Variants of an antibody Fv against a DUF3576 protein

The target is a DUF3576 domain-containing protein from Roseobacteraceae: MFVALTGCGFLGFGGGASAPAAAPSGPNPYLYNASLQVLSFLPLESANQSTGQIVYGFGRAPGAAQSYRVVATVTSNALDARSLVVDVRSASGAASREVRRGIEDAIYTRARALRIADLAP

The starting Fv is: VH: EVQLVESGAEVKKPGSSVKVSCKASGGSFFKLVISWVRQAPGQGLEWMGRIITIFDATRYAQKFQGRVTITADESTSTAYMELSSLRSEDTAVYYCARAELSPSINMFEYWGQGTTVTVSS VL: QSALTQPASVSGSLGQSVTISCTGTSSDFGDFNEVSWYQQHPGKAPNLMIYDTTRPSGVSNRFSGSKSGNTASLTISGLQAEDEADYYCSSRLNSQALVFGGGTKLTVL

A model of the two together, with the target as the first chain:
């Protein structure tokens, strides 16, 4: 069980006080915040910390050959690769497993780094 | 071992275009973020733009918007930067630099050797 | 003109420490994010020394990075002759574009 911490680090998505740490029974806060950080280059459509779902809607980045939609879902409180599900779609349908795994691995790696930094004295 | 090899030096006339290539080897192309950074003689580093290869998603520095086009070809593991309407002040060394989605698209761990572009009449 | 301000030059004697500053304005940067430091010797490509406050594998522990408010600092301890180079900071703008500082020439006396 993770301790809810006010020291989840400073969020880089605006000017404000650090958000309180998420409750231990909800979606893992490190996976949730890591998803926001890793995918920050995409246009955010919605983010709901209580459900753990983050939606990056179809948007055409300037100069992009095609549009992408990414939905990251943090399904449990455990800091575990199985607690993260990423759905990636392009104009041709669901993206390859390799693309999905690459994004999931990046998010998981960042989440572990956030936890390590948060637990430092 | 990751390597980035750029195309050879070019001499161009004002008003023309140049297309510099950057071949990536020794790694997986699908996770790459390729940035283009130039350096005029005796001057500092100037970021021009980037491509996130798995999304084919580009972003350009405002200064170069409308003149620069960055592309990637997965089949050859090669990124390209094309700069149009060349002027004498575009004389510079053009570097490609590589990052990955994790830990950051802005962590340029590997650099090409640089391509000298000279614009003269 | 760069949105990141660095001193044009700094100097130090062999064995001493120097600090190079990098300051971003709050209007161009939110939380002054992802400041990195690059070393460049003449005629060579830049080399990553510090990402944020972390030292990449293979970089001497004489190099360290820190940040306070809108100012990041690169500190080089135990100066050696090969440390003489140009040093650039970089950071992400609110627009998600990247910017480099103007560079600092380090002279080892």
């Amino acid at each position: 069980m993770f301790v809810a911490l006010t020291g989840c680090g400073f969020l880089g998505f605006g000017g404000g006080a650090s958000a309180p740490a998420a409750a231990p029974s909800g979606p893992n806060p490190y996976l949730y915040n890591a998803s926001l950080q890793v995918l920050s280059f995409l246009p955010l459509e919605s983010a709901n910390q209580s459900t753990g779902q983050i939606v990056y809607g179809f948007g055409r980045a300037p100069g992009a050959a095609q549009s992408y939609r990414v939905v990251a879902t943090v399904t449990s409180n455990a800091l575990d690769a199985r607690s993260l599900v990423v759905d990636v779609r392009s104009a041709s349908g669901a993206a390859s497993r390799e693309v999905r795994r690459g994004i999931e691995d990046a998010i998981y790696t960042r989440a572990r780094a956030l936890r390590i930094a948060d637990l430092a004295p | 071992e990751v390597q980035l090899v750029e195309s050879g030096a070019e001499v161009k006339k004002p008003g023309s275009s140049v297309k510099v290539s950057c071949k990536a080897s020794g790694g997986s192309f699908f996770k790459l973020v390729i940035s283009w950074v130039r350096q005029a003689p005796g001057q500092g580093l100037e970021w021009m733009g980037r491509i996130i290869t798995i999304f084919d998603a580009t972003r350009y520095a405002q200064k170069f918007q409308g003149r620069v086009t960055i592309t990637a070809d997965e089949s050859t593991s090669t990124a390209y930067m094309e700069l149009s309407s060349l002027r004498s002040e575009d004389t510079a060394v053009y570097y490609c630099a590589r990052a990955e989605l994790s830990p950051s698209i802005n962590m340029f761990e590997y650099w090409g050797q640089g391509t000298t572009v000279t614009v003269s009449s | 003109q760069s949105a990141l301000t660095q001193p044009a030059s700094v100097s130090g004697s062999l064995g001493q420490s120097v600090t190079i500053s990098c300051t971003g304005t709050s209007s161009d940067f939110g939380d002054f994010n992802e400041v990195s430091w690059y070393q460049q010797h003449p005629g060579k490509a830049p080399n990553l020394m510090i990402y944020d406050t972390t030292r990449p594998s293979g970089v001497s522990n004489r190099f360290s990075g820190s940040k306070s408010g809108n100012t990041a600092s690169l500190t080089i301890s135990g100066l050696q002759a090969e440390d003489e180079a140009d040093y650039y900071c970089s950071s992400r703008l609110n627009s998600q574009a990247l910017v480099f500082g103007g560079g600092t020439k380090l002279t080892v006396l």

The site has a helical face, running from Glu98 through Val99, Gly102, Ile103, Asp105 and Ala106 to Thr109 and Arg110. Nearby lie Val38, Val88 and loops carrying Ser40, Phe41, Leu42, Pro62 to Ala64, and Tyr68. Antibody residues are labelled VH or VL and numbered sequentially along each chain; unlabelled residues are the target's. All structures and all effects of edits are inferred by computation, not measured. The starting Fv, our first baseline, cannot be placed on the target with confidence.

VH F55V, in CDR-H2, is expected to hurt. It trades an aromatic ring for a short branched side chain, but neither version has a reliable pose, so contacts cannot explain the loss.

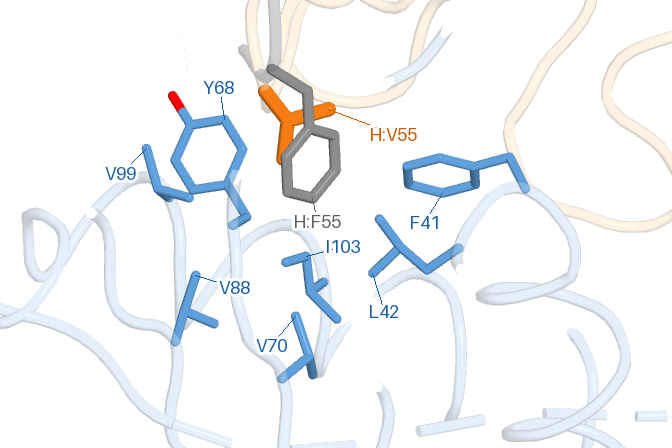
VH F55V near target Phe41, Tyr68 and Ile103, with the old side chain gray, the new one orange and target residues blue. Each close-up shows one of several predicted models, with close polar atoms joined by dashes; the text counts only contacts that most of the models share.

With VH T58N + VH L101W + VL D31Y, predicted affinity decreases. The mutant alters CDR-H2 and puts large aromatics into CDR-H3 and CDR-L1. Its placement is also uncertain, and no single edit can be blamed.

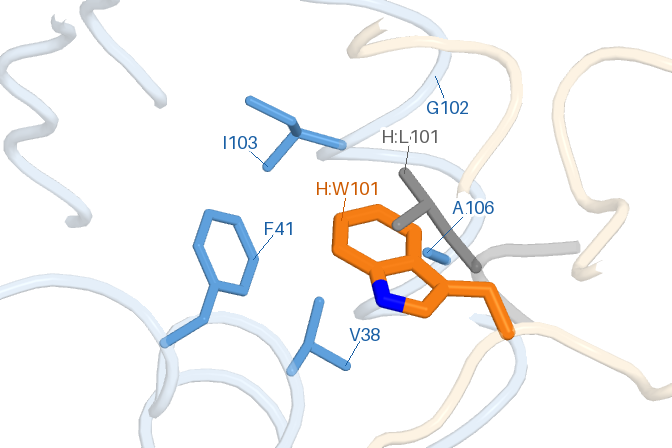
VH L101W with target Val38, Phe41 and Ala106.

VH P103T, in CDR-H3, is expected to enhance affinity greatly, and becomes the baseline. The Fv now takes a definite pose, although VH Thr103 itself only grazes Arg110. So slight a contact hardly explains the gain. More likely, removing proline's backbone constraint lets the loop settle its neighbouring residues against the helix.

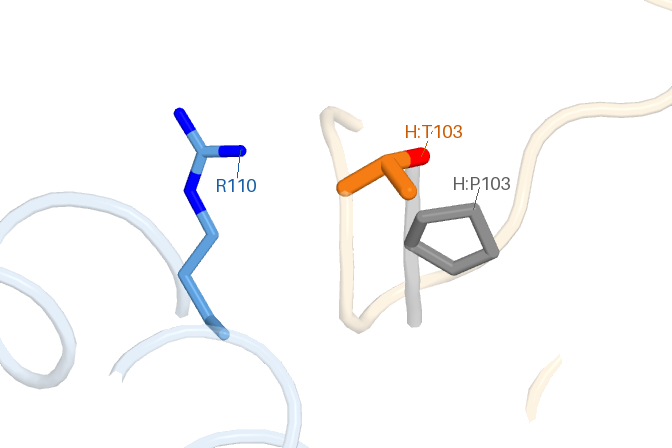
VH P103T beside target Arg110.

Next door, VH S102K makes the modelled interface deteriorate sharply. In the baseline, VH Ser102 rests against Ala106 and Thr109; with lysine there, the pose is no longer reliable. A long, charged side chain probably lacks room so close to the helix, and nearby Arg110 may repel it.

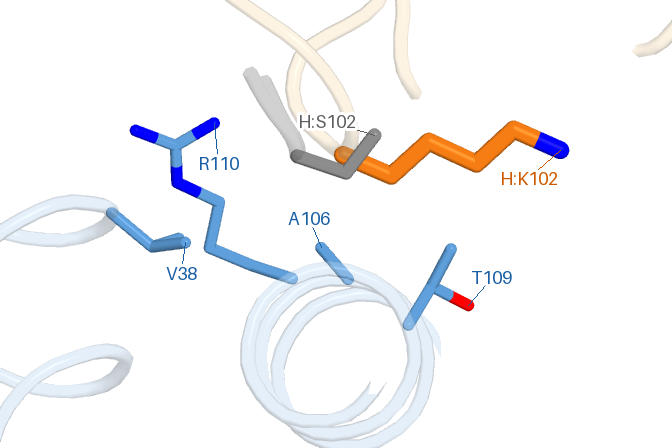
VH S102K with target Ala106, Thr109 and Arg110.

VH I52L leaves predicted affinity essentially unchanged. Either isomer lies against Phe41, suggesting that this CDR-H2 contact tolerates a change in branching. The baseline keeps isoleucine.

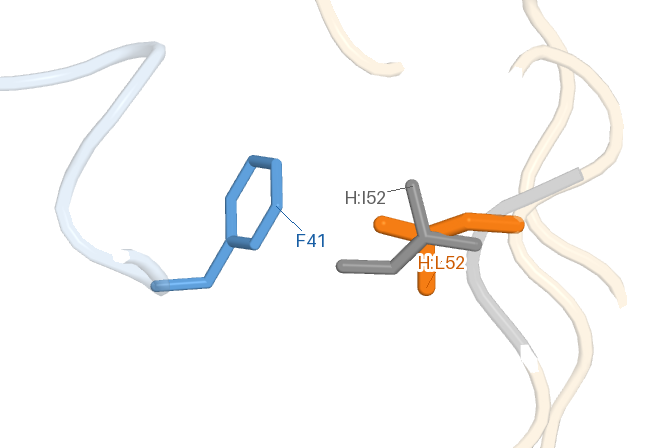
VH I52L beside target Phe41.

VH F55L + VH A57S + VH L101D is expected to hurt badly. In the baseline, VH Phe55 sits among Phe41, Tyr68 and Ile103, VH Ala57 brushes Ala64, and VH Leu101 covers Val38 and Ala106. The mutant has no dependable placement. Burying aspartate against nonpolar residues is a plausible cost, but this mutant cannot separate the three edits.

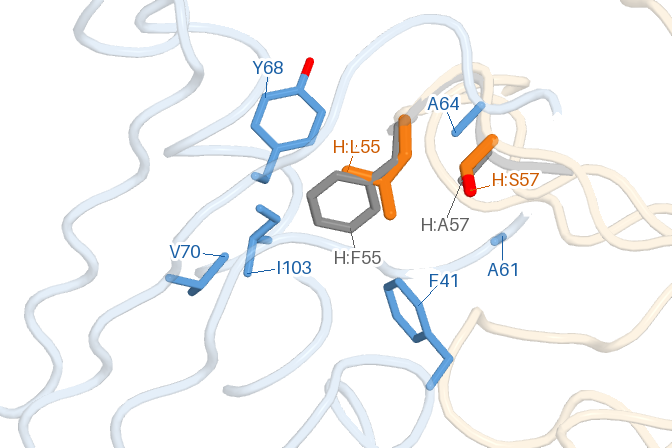
VH F55L and VH A57S overlaid on the baseline pose, with target Phe41, Ala64, Tyr68 and Ile103.

For VH F55H, predicted affinity decreases steeply and the pose becomes uncertain. Histidine keeps a ring but adds polar nitrogens, which presumably suit the largely hydrophobic patch of Phe41, Tyr68 and Ile103 poorly.

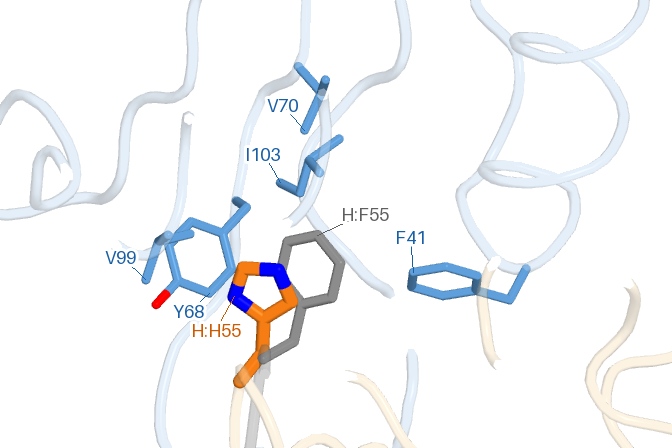
VH F55H overlaid on the baseline pose, with target Phe41, Tyr68 and Ile103.

VH F30R + VH I54W + VH S102L is expected to reduce affinity greatly. All three original residues lie along the helix: VH Phe30 of CDR-H1 on Glu98 and Gly102, VH Ile54 on Val99 and Gly102, and VH Ser102 on Ala106 and Thr109. The mutant cannot be placed reliably. Glycine and alanine let a partner approach closely, so added bulk may hold the loops away, though no edit is isolated here.

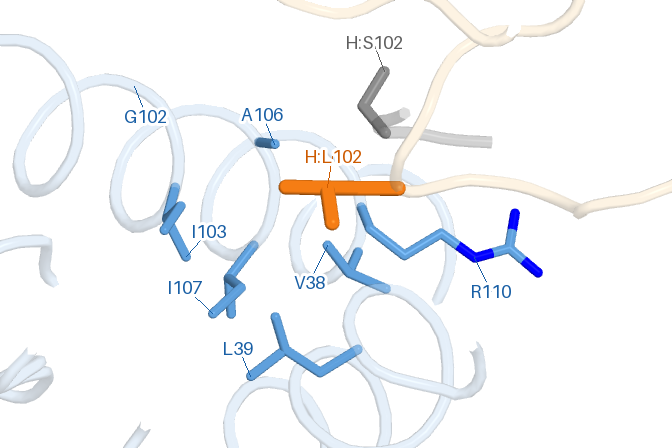
VH S102L overlaid on the baseline pose, with target Val38, Ala106 and Arg110.

With VH L101G, the modelled interface deteriorates severely. The side chain that spans Val38 and Ala106 is gone, and so is the defined pose. I read this leucine as a hydrophobic anchor, although glycine may also loosen CDR-H3.

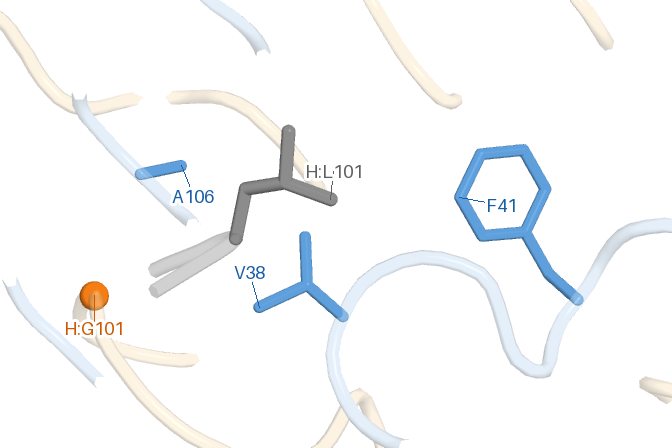
VH L101G overlaid on the baseline pose, with target Val38, Phe41 and Ala106.

VH I54T is expected to hurt, and leaves the pose in doubt. Threonine keeps isoleucine's branching but is shorter and carries a hydroxyl, probably a poorer match for the nonpolar surface at Val99 and Gly102.

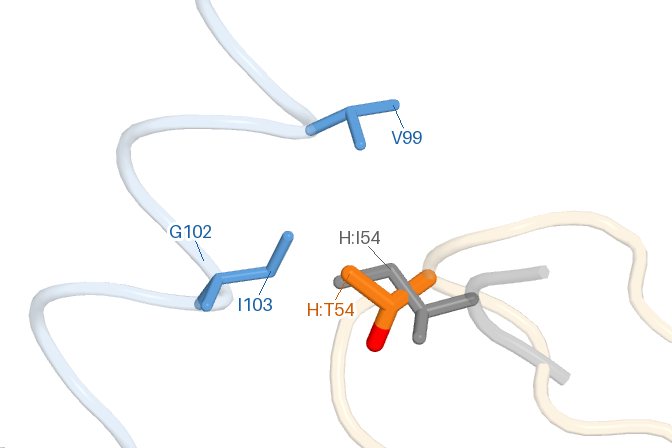
VH I54T with target Val99, Gly102 and Ile103.

In the VH K31L + VH S102L + VL Q96H mutant, predicted affinity decreases greatly. The baseline's VH Lys31 lies over Gly102 and forms a salt bridge with Asp105, while VL Gln96, in CDR-L3, leans on Phe41 and hydrogen-bonds to its backbone. No clear pose survives. Losing the charge pair, crowding VH position 102 or disturbing the hydrogen bond could each contribute.

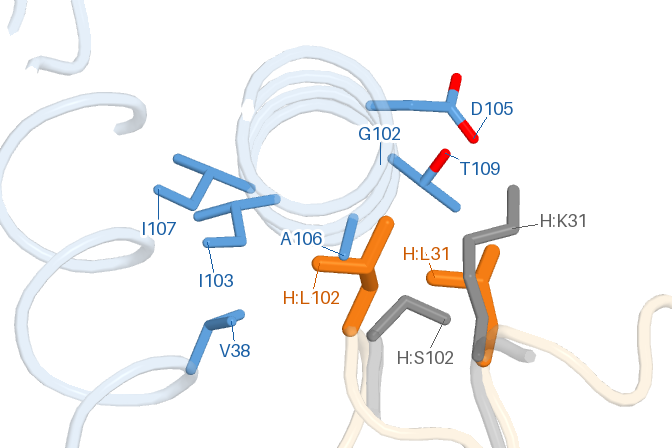
VH S102L and VH K31L overlaid on the baseline pose, with target Gly102, Asp105, Ala106 and Thr109.

VL R92Y, also in CDR-L3, is expected to hurt a great deal. VL Arg92 hydrogen-bonds to Ser40, whereas the tyrosine mutant has no settled placement. A rigid ring probably cannot reproduce the reach and bonding geometry of arginine.

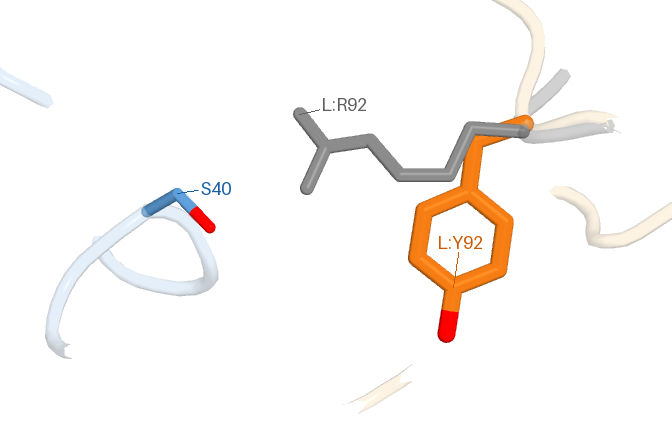
VL R92Y overlaid on the baseline pose, beside target Ser40.

With VH I54V + VH S102K + VL S95L, the modelled interface deteriorates sharply and the pose is unresolved. The lysine edit does this alone, so it may be sufficient here. That obscures any effect of shortening VH Ile54 against Val99 and Gly102, or of enlarging VL Ser95, which only skims Ser40.

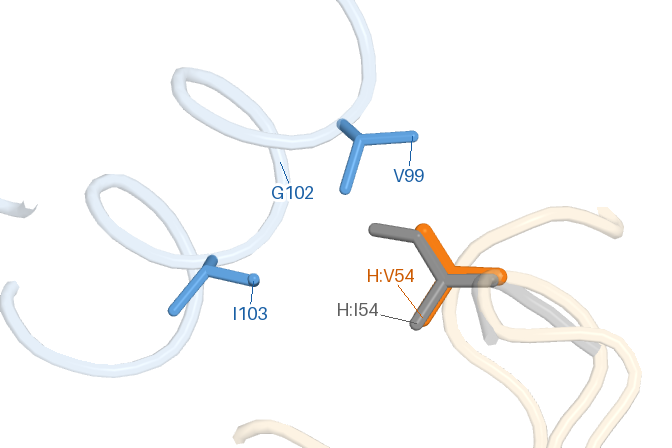
VH I54V overlaid on the baseline pose, with target Val99, Gly102 and Ile103.

VH D56G + VL R92Y + VL Q96N is expected to reduce affinity severely, again without a trustworthy pose. The tyrosine edit could account for that. VH Asp56 makes a backbone-to-backbone hydrogen bond with Ala65, which glycine could keep in principle, though with a floppier loop. Asparagine may also be too short to reach Phe41 as VL Gln96 does.

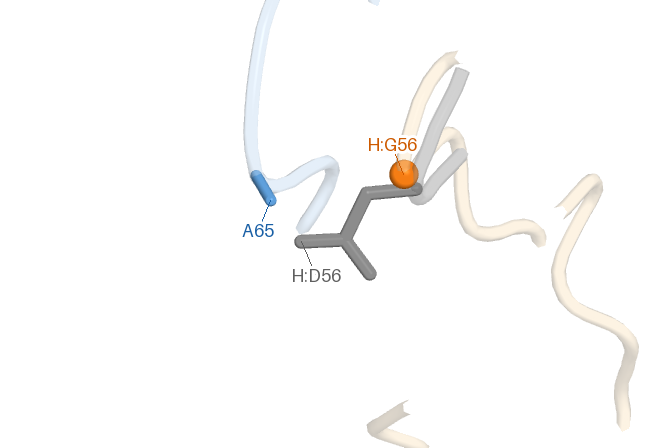
VH D56G beside target Ala65.

With VH F55L alone, the modelled interface improves greatly, and this mutant becomes the baseline. Leucine keeps the contacts with Phe41, Tyr68 and Ile103, and its backbone gains a hydrogen bond to Tyr68. The pose shifts, and VH Leu101 now also meets Phe41. A smaller but still hydrophobic side chain seems to let the Fv seat better. The earlier triple containing this edit therefore probably suffers from VH A57S, VH L101D or both.

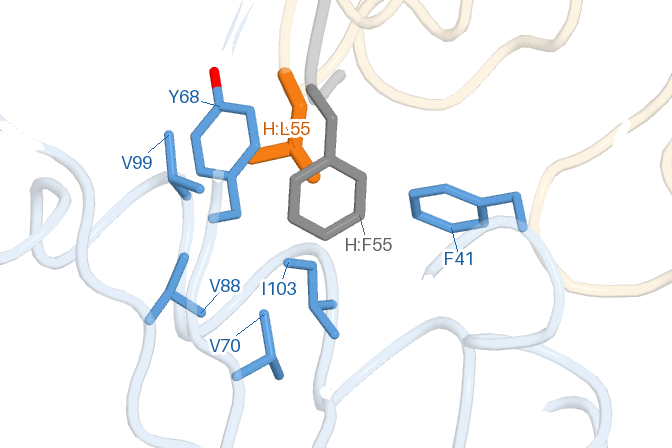
VH F55L with target Phe41, Tyr68 and Ile103.

VH F30L + VL F32Q + VL S95N is expected to help, and all three edits join the baseline. VH Phe30, by now touching Glu98 and Val99, gives way to a leucine that touches only Glu98. VL position 32 has no consistent contact before or after, and VL position 95 loses its faint one with Ser40. The pose moves again: VH Leu55 reaches Leu42 but loses its hydrogen bond to Tyr68, VH Ala57 meets Phe41, and VH Thr58 hydrogen-bonds to the Gly63 backbone. The benefit may come from this repositioning, and cannot be assigned to one edit.

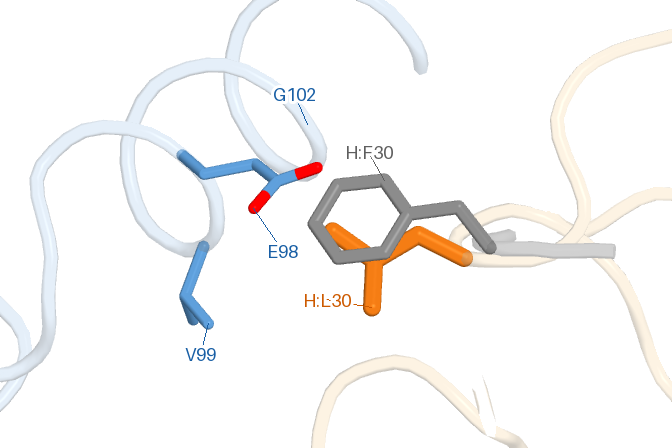
VH F30L with target Glu98, Val99 and Gly102.

On the reversal VH L55F, predicted affinity decreases greatly, so leucine stays. The ring contacts Phe41, Tyr68 and Ile103, where leucine contacts Phe41, Leu42 and Tyr68, and VH Ala57 slips from Phe41 to Ala64. Since this baseline already lacks the Tyr68 hydrogen bond, leucine's advantage is more likely a matter of shape.

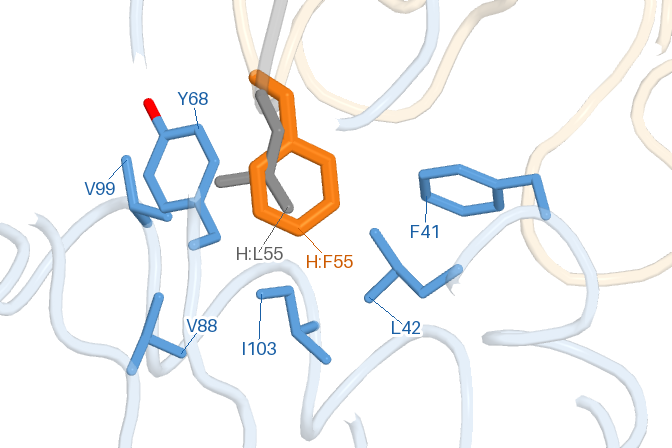
VH L55F with target Phe41, Leu42, Tyr68 and Ile103.

The best design of the series carries VH F30L + VH F55L + VH P103T + VL F32Q + VL S95N. Its interface is confidently modelled, and its predicted affinity is far above that of the start. Its sequence is: VH: EVQLVESGAEVKKPGSSVKVSCKASGGSFLKLVISWVRQAPGQGLEWMGRIITILDATRYAQKFQGRVTITADESTSTAYMELSSLRSEDTAVYYCARAELSTSINMFEYWGQGTTVTVSS VL: QSALTQPASVSGSLGQSVTISCTGTSSDFGDQNEVSWYQQHPGKAPNLMIYDTTRPSGVSNRFSGSKSGNTASLTISGLQAEDEADYYCSSRLNNQALVFGGGTKLTVL

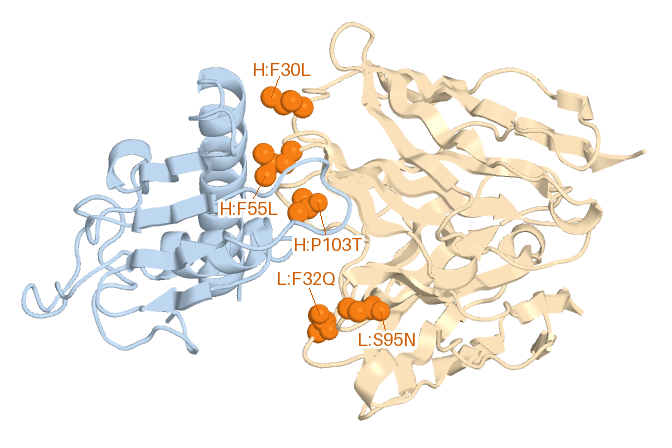
The whole final complex, with the target pale blue, the Fv pale orange and side chains that differ from the start as orange spheres.

What the predictions favor on this target is a core of medium-sized aliphatic side chains. VH Ile52, VH Leu55, VH Ala57 and VH Leu101 gather around Phe41, with VH Leu101 also covering Val38 and Ala106, and VH Ile54 lies on Val99, Gly102 and Ile103. Leucine serves as well as isoleucine at VH 52. At VH 55 it outranks phenylalanine, while histidine and valine fall below phenylalanine, valine being tested only in the starting background. In CDR-H3, the predictions prefer a small serine at VH 102 and threonine over proline at VH 103, whose backbone hydrogen-bonds to Arg110 in the final model.

Polar contacts surround that core: VH Lys31 pairs with Asp105, VH Thr58 bonds to the backbone of Pro62 and Gly63, and VL Arg92 and VL Gln96 bond to Ser40. Of these, only the arginine is tested by a single edit. Framework VH Glu74 sits near the like-charged Glu98, a possible liability that remains untested. The changes to avoid, by these predictions, are polar residues at VH 54 or VH 55, loss of the side chain at VH 101, lysine and probably other bulky residues at VH 102, proline at VH 103, and tyrosine in place of VL Arg92.